User: The target is a bacterial CENP-V/GFA domain-containing protein.

Target sequence: MTGRCHCGNLEIVFETNLSPKDMVPRACQCSFCRKHSTAAISDPAGHVTFLAKDPKKLNRYTFGLGSTEFLICRTCGVYVGAFMPSGDEAAFANVMASALDLREEFPNPPIAVHRTQENFEERQNRRREMWTPATLVQVPE

Starting minibinder: GPYNMTPEELAREIRRMAEEIARLVPDIPDLVRIALLIAKNAGEDPIEAYKQLRQILRFAERRARQ

Co-folded model of the target and the binder:
């Protein structure tokens, strides 16, 4: 399934054998995610590609320990997914269901998730197991 | 790995991986388009292009075995 930010600079190609009806979006309750009203989906058996057509219009926002990059369009402000590099040749991501073209086909309301009991290593391990194998592509001019 | 390749070897491997993705997942045209785009623009940062194509190729190979 495909997706994009509002202005189209950020594109998403999310490959999954799951249908929207089988997915329950997660609303992380950290302060960043609450400000965005997030609805994260993932598939560890799938793949997600994020494409920035103009890299100058991509914000790879980080906070806290900086292990995860929050992909935000500088032009339209839409947050499309969280991207976690993992070593030199791997990365994992979740995707905002609201950024997918099929967004209206997700019948399950987001569930609140609280991750405050995890240490750093537990969080990284969970993400490697739960999130989607991911590639970020930035088109040079 | 890509750090042990000559520039010519790296360019050939980049082209090979993009062509293989297109062969393995022709039913995912958006992903094929992105793979070809990575290869087309690889001269800007060939190591990064290699890593990106390697990721997509791993997925394409996994999917083809299903």
């Amino acid at each position: 399934m495909t997706g994009r930010c509002h202005c189209g600079n950020l594109e998403i190609v999310f490959e999954t054998n799951l249908s929207p009806k089988d997915m329950v979006p997660r609303a992380c309750q950290c302060s960043f995610c609450r400000k965005h009203s997030t609805a994260a989906i993932s598939d560890p058996a799938g793949h997600v590609t994020f494409l920035a057509k103009d890299p100058k219009k991509l914000n790879r926002y980080t906070f806290g320990l900086g292990s995860t990059e929050f992909l935000i369009c500088r032009t339209c402000g839409v947050y499309v997914g969280a991207f976690m590099p993992s070593g030199d040749e791997a990365a994992f991501a979740n995707v905002m269901a609201s950024a997918l073209d099929l967004r209206e086909e997700f019948p399950n309301p987001p569930i609140a998730v609280h991750r405050t009991q995890e240490n750093f290593e537990e969080r990284q391990n969970r993400r490697r197991e739960m999130w989607t194998p991911a590639t970020l592509v930035q088109v040079p001019e | 790995g890509p750090y042990n390749m000559t520039p010519e070897e790296l360019a050939r491997e980049i082209r090979r991986m993009a062509e293989e993705i297109a062969r393995l997942v022709p039913d995912i045209p958006d992903l094929v388009r992105i793979a070809l785009l990575i290869a087309k623009n690889a001269g800007e940062d060939p190591i990064e292009a290699y890593k990106q194509l390697r990721q997509i190729l791993r997925f394409a190979e996994r999917r083809a075995r299903q």

Model: All structures and effects on binding discussed here come from computed models of the complex, not from measurements.

User: What does the binder edit D30→E do?

Model: D30→E is predicted to be harmless, with no real gain. In helix 2 of the binder, D30 rests against target V13. The longer glutamate keeps that contact and the negative charge while also reaching target T2, but the extra reach seems to count for little. The starting design remains the parent sequence, the best so far and the base for the next edit.

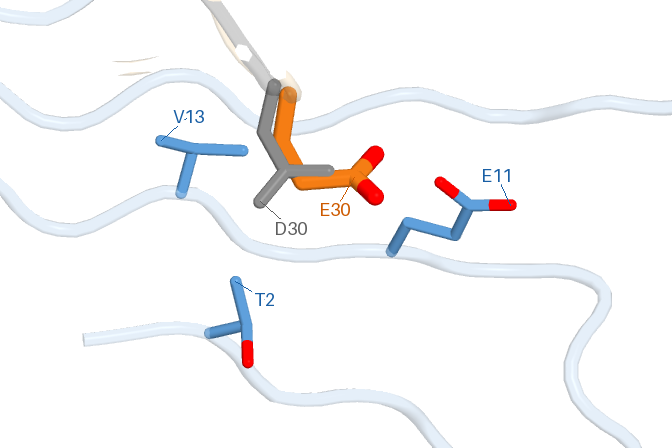
D30→E near target T2, E11 and V13, with the old side chain in gray, the new one in orange and target residues in blue. The close-ups each come from a single predicted structure, whose polar contacts are dashed; some don't hold up in repeat predictions, and the text doesn't count them.

User: How about I34→W in the same helix?

Model: I34→W is expected to reduce affinity sharply. Binder I34 sits against V13, T49 and L51 on the target's strands, whereas the tryptophan candidate cannot be placed reliably. The large ring is probably too bulky for this patch, so I34 stays.

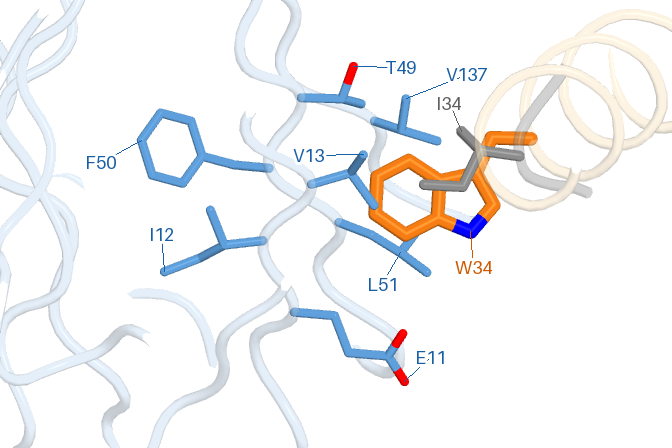
I34→W among target V13, T49, L51 and V137.

User: What happens with I56→T in helix 3?

Model: With I56→T the modelled interaction gets weaker. Isoleucine makes a nonpolar contact with target T135, and threonine turns this into a hydrogen bond. Binder I34 also loses target L51, and binder E44 comes near the like-charged target E141, although binder Q55 gains a hydrogen bond to the backbone of target A91. The new bonds apparently do not repay these costs, and the edit is dropped.

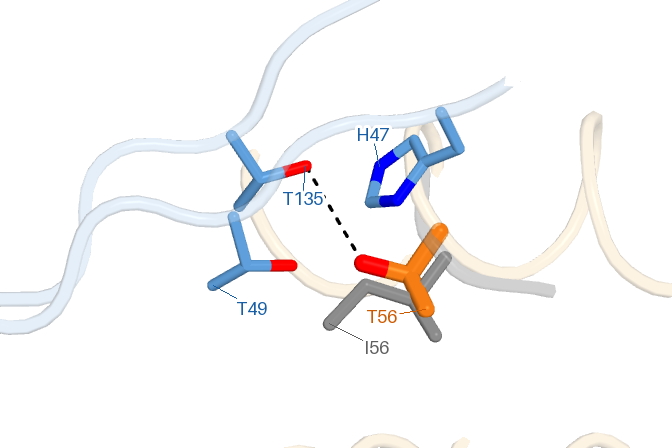
I56→T beside target H47, T49 and T135.

User: And L37→Q?

Model: L37→Q makes a far poorer predicted binder. From helix 2, the leucine lies against target L51 and V139, both hydrophobic. With glutamine, no dependable binding arrangement emerges, which suggests that a polar amide suits these neighbours badly. The parent sequence keeps L37.

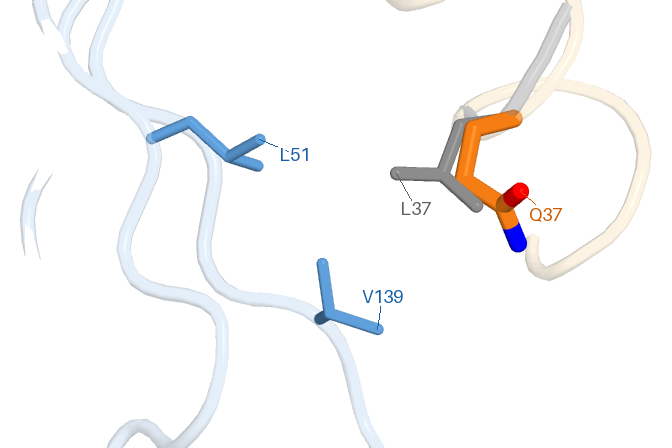
L37→Q laid onto the parent's pose, with target L51 and V139.

User: How does the F59→D candidate fare?

Model: F59→D is predicted to be very harmful and is not kept. The phenylalanine in helix 3 covers target E15, G46 and H47. Aspartate still meets H47 but brings a negative charge close to E15, so repulsion is a likely cause. Nearby contacts shift too, with binder I34 reaching target V137, for example, without making up the loss.

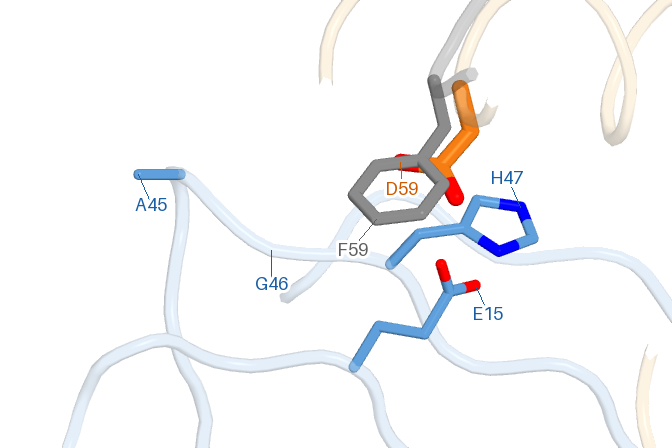
F59→D facing target E15, A45, G46 and H47.

User: Back at position 56, what about I56→H?

Model: I56→H is expected to reduce affinity greatly. Where isoleucine leans on target T135, histidine leaves the binder's placement uncertain. Taken with the threonine result, this suggests that the site prefers an aliphatic side chain to a polar one, small or large. I56 is retained.

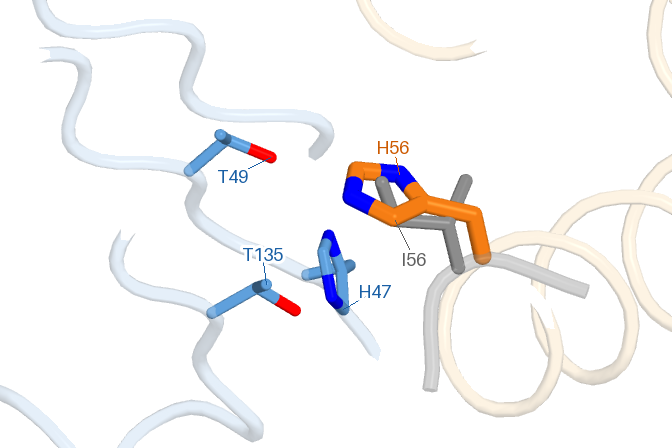
I56→H with target H47, T49 and T135.

User: What does Q55→A do, one residue away?

Model: The modelled interaction becomes much weaker with Q55→A. Binder Q55 lies along target loop residue E89 and hydrogen-bonds to its backbone. Alanine has neither the reach nor the amide for that, which may be why this candidate has no trustworthy pose. Q55 stays.

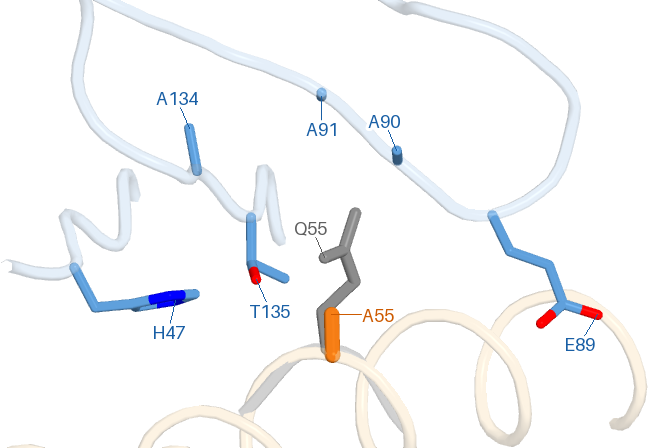
Q55→A laid onto the parent's pose, near target E89, A90, A91 and T135.

User: How does I34→L compare with the parent sequence?

Model: I34→L leaves predicted affinity about the same. Leucine meets target V13, T49 and L51 just as isoleucine does, though binder N41 slips off target P140. Given the tryptophan result, size seems to matter more here than branching. The parent sequence is unchanged.

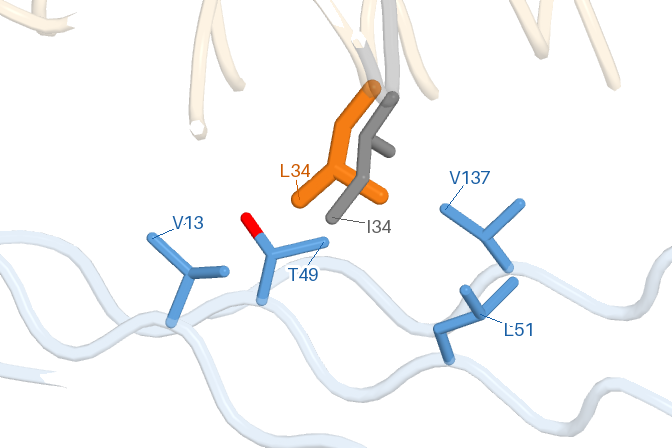
I34→L against target V13, T49, L51 and V137.

User: What about Q52→N in helix 3?

Model: Q52→N is expected to enhance affinity. Glutamine contacts target T135 and V137 and hydrogen-bonds to the backbone of target L136. Asparagine keeps T135 and the hydrogen bond but gives up V137. A shorter amide may fit this strand more easily, though the contacts alone do not explain the gain. N52 joins the parent sequence.

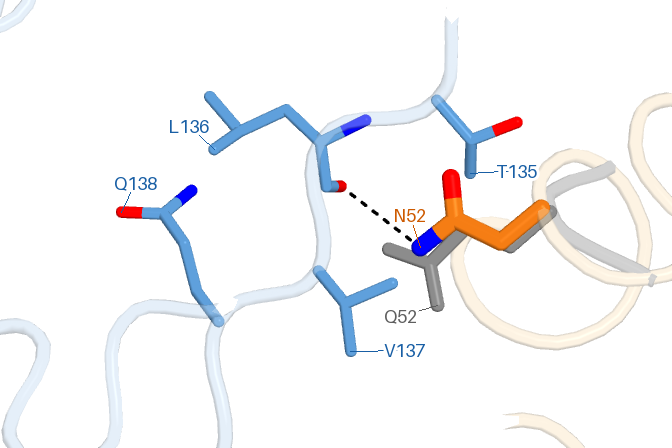
Q52→N alongside target T135, L136 and V137.

User: On that background, what does F59→G do?

Model: F59→G gives a better predicted binder. The ring's packing against target E15, G46 and H47 disappears, and glycine only grazes E15 and H47. In the new model, binder L31 reaches target E15, binder K51 meets target E89, and binder R54 forms a salt bridge with it. Meanwhile binder D30 leaves target V13, and binder N52 and Q55 lose their hydrogen bonds to the target backbone.

Removing the ring may let the helices settle differently, without the charge that aspartate puts beside target E15. G59 is carried forward with N52.

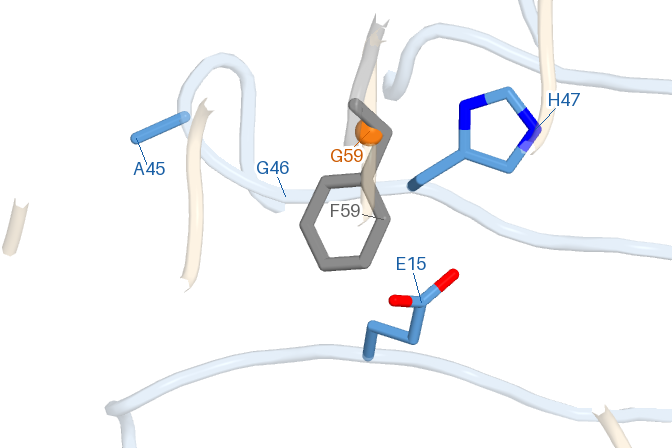
F59→G opposite target E15, A45, G46 and H47.

User: And R62→E, further along helix 3?

Model: R62→E is predicted to do considerable harm. Arginine donates hydrogen bonds to the backbone of target A45 and G46, whereas glutamate hardly reaches A45. A shorter, negative side chain cannot donate to backbone carbonyls, which plausibly accounts for the loss. R62 is kept.

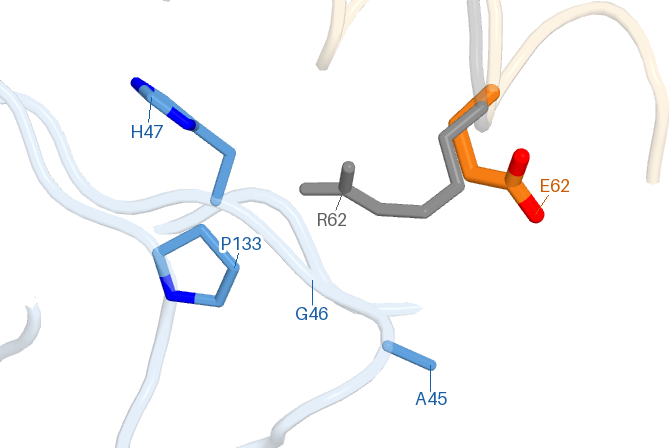
R62→E by target A45, G46, H47 and P133.

User: What is the effect of R54→H?

Model: The R54→H candidate is a poorer predicted binder and is set aside. The salt bridge from this helix 3 position to target E89 dwindles to a faint contact, as might be expected of a shorter, mostly neutral side chain. Binder Q66 also loses its hydrogen bond to the backbone of target A45.

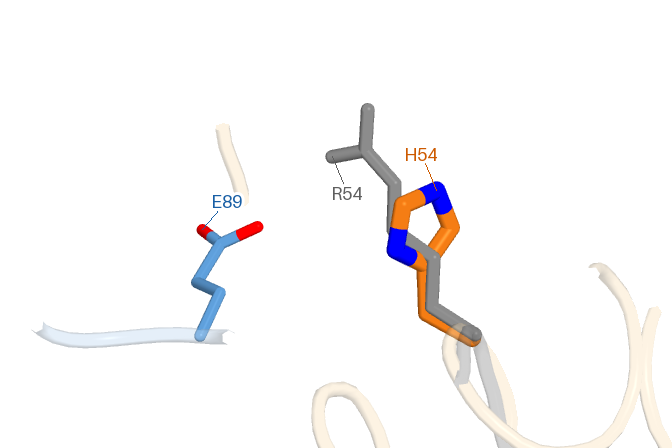
R54→H next to target E89.

User: How about K51→Y?

Model: K51→Y weakens the modelled interaction. This helix 3 lysine forms a salt bridge with target D88 and rests on target E89. Tyrosine preserves only the E89 contact, suggesting that this acidic loop rewards positive charge more than aromatic surface. The parent sequence keeps K51.

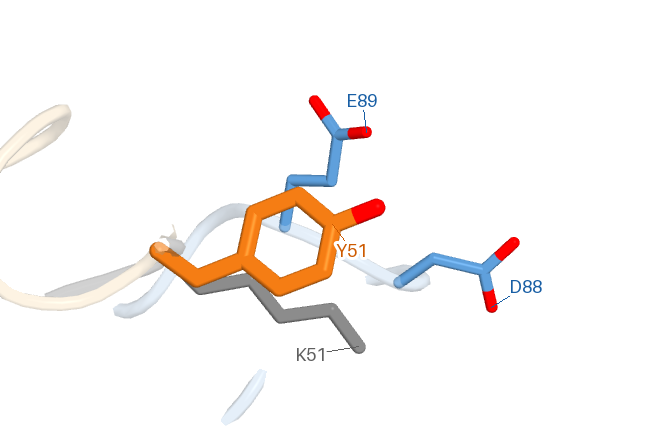
K51→Y with target D88 and E89.

User: What happens with L31→M in helix 2?

Model: L31→M is expected to reduce affinity substantially. Leucine contacts target E15, and methionine adds target V13 and T49. Binder Q55 trades its packing against target E89 for a backbone hydrogen bond, as it also does with R62→E, R54→H and K51→Y. These contacts do not clearly explain so large a drop. L31 stays.

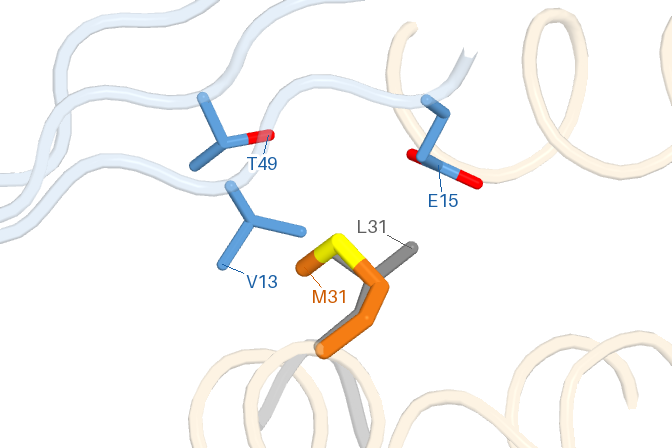
L31→M near target V13, E15 and T49.

User: And D30→P?

Model: D30→P is predicted to be helpful. In the current parent sequence D30 touches target T2, and proline does the same, so the contacts offer no explanation. Proline is often comfortable near the start of a helix and may steady helix 2. It also removes a negative charge that glutamate retains. P30 is carried forward with N52 and G59.

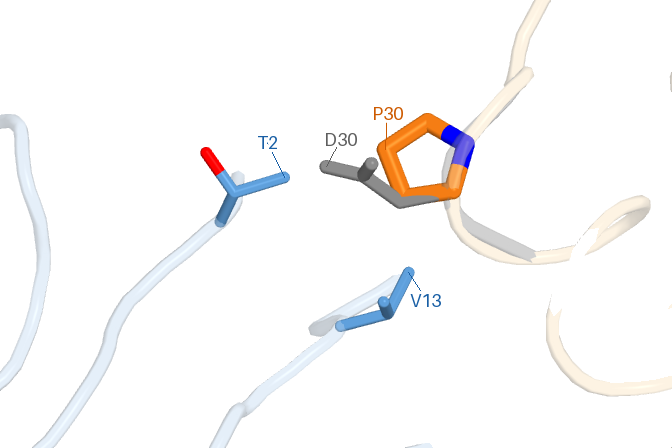
D30→P beside target T2 and V13.

User: What does I28→Y do in the preceding loop?

Model: I28→Y yields a much poorer predicted binder and is discarded. Isoleucine only skims target V13 and E15, while tyrosine presses against both, and binder Y3 loses its hydrogen bond to target D88. The added bulk may nudge the binder out of position elsewhere.

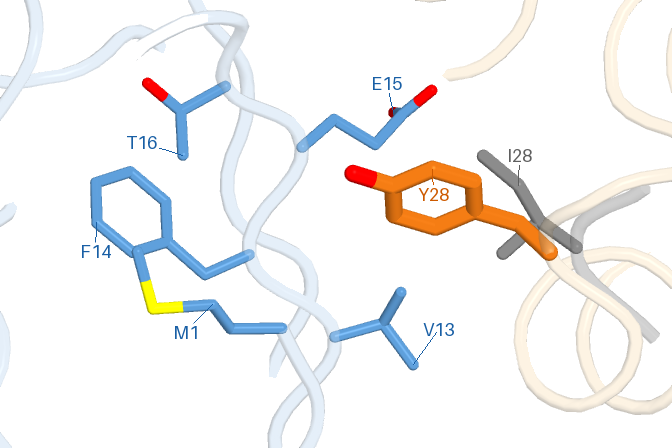
I28→Y with target V13, F14, E15 and T16.

User: How does A60→S fare?

Model: With A60→S, the modelled interaction gets far weaker. The alanine in helix 3 has only a glancing contact with target E15, yet the serine candidate has no reliable placement. So slight a contact does not explain this, though serine might disturb the helix or the binder's own packing. A60 remains.

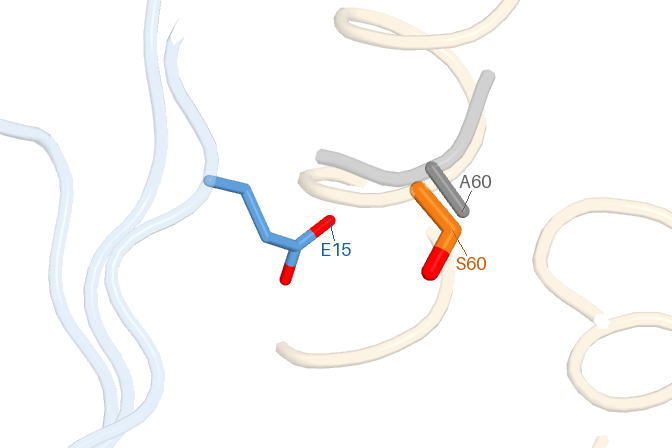
A60→S near target E15.

User: What about R33→P?

Model: R33→P is predicted to be highly harmful. Arginine forms a salt bridge with target E11, while proline makes no consistent contact with the target. Binder I28 gains contact with target E15, to no apparent benefit. Lying deeper in helix 2 than position 30, this proline probably also disrupts the helix. R33 is retained.

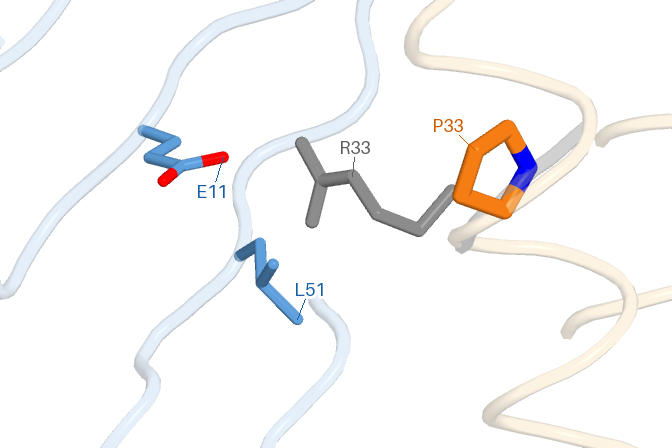
R33→P facing target E11 and L51.

User: And N41→H?

Model: N41→H makes no appreciable difference to predicted affinity. The asparagine in helix 2 rests on target P140, and histidine adds target V139. This position seems to tolerate the ring without profiting from it, so the edit is not adopted.

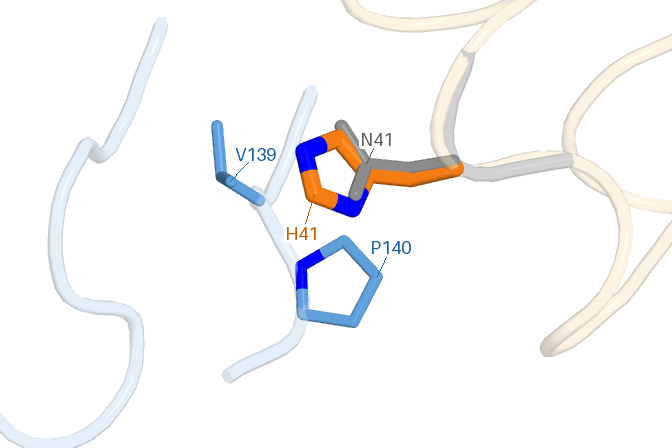
N41→H against target V139 and P140.

User: Which design comes out best overall?

Model: The design combining D30→P, Q52→N and F59→G, which is a far better predicted binder than the start and has a confidently modelled interface.

Final sequence: GPYNMTPEELAREIRRMAEEIARLVPDIPPLVRIALLIAKNAGEDPIEAYKNLRQILRGAERRARQ

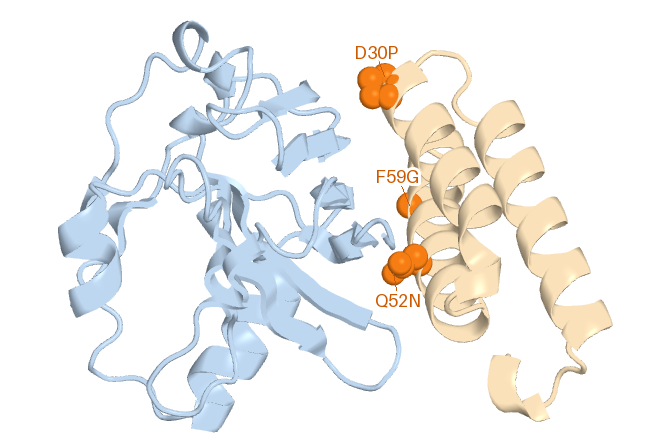
The final complex, with the target in pale blue, the binder in pale orange and the side chains that differ from the start as orange spheres.

User: What does this target want from a binder?

Model: The predictions favor medium-sized aliphatic side chains over the target's strands. In the final model, binder I34 meets target T49, L51 and V137, binder L37 meets target L51 and V139, and binder I56 meets target T49 and T135. Leucine is tolerated at 34, but tryptophan there is disfavored, as are the polar replacements at 37 and 56.

Around that centre, the models favor positive charges: binder R33, K51 and R54 pair with target E11, D88 and E89, respectively, and binder R62 hydrogen-bonds to the backbone of target A45 and G46. They also prefer the binder's Q55 to alanine beside target E89, a short amide at 52, glycine at 59 and proline at 30.

The predictions argue against acidic residues at binder positions 59 and 62, proline at 33 and serine at 60. They also warn against pursuing contact for its own sake: tyrosine at 28 and methionine at 31 both touch more of the target, yet each is expected to reduce affinity sharply.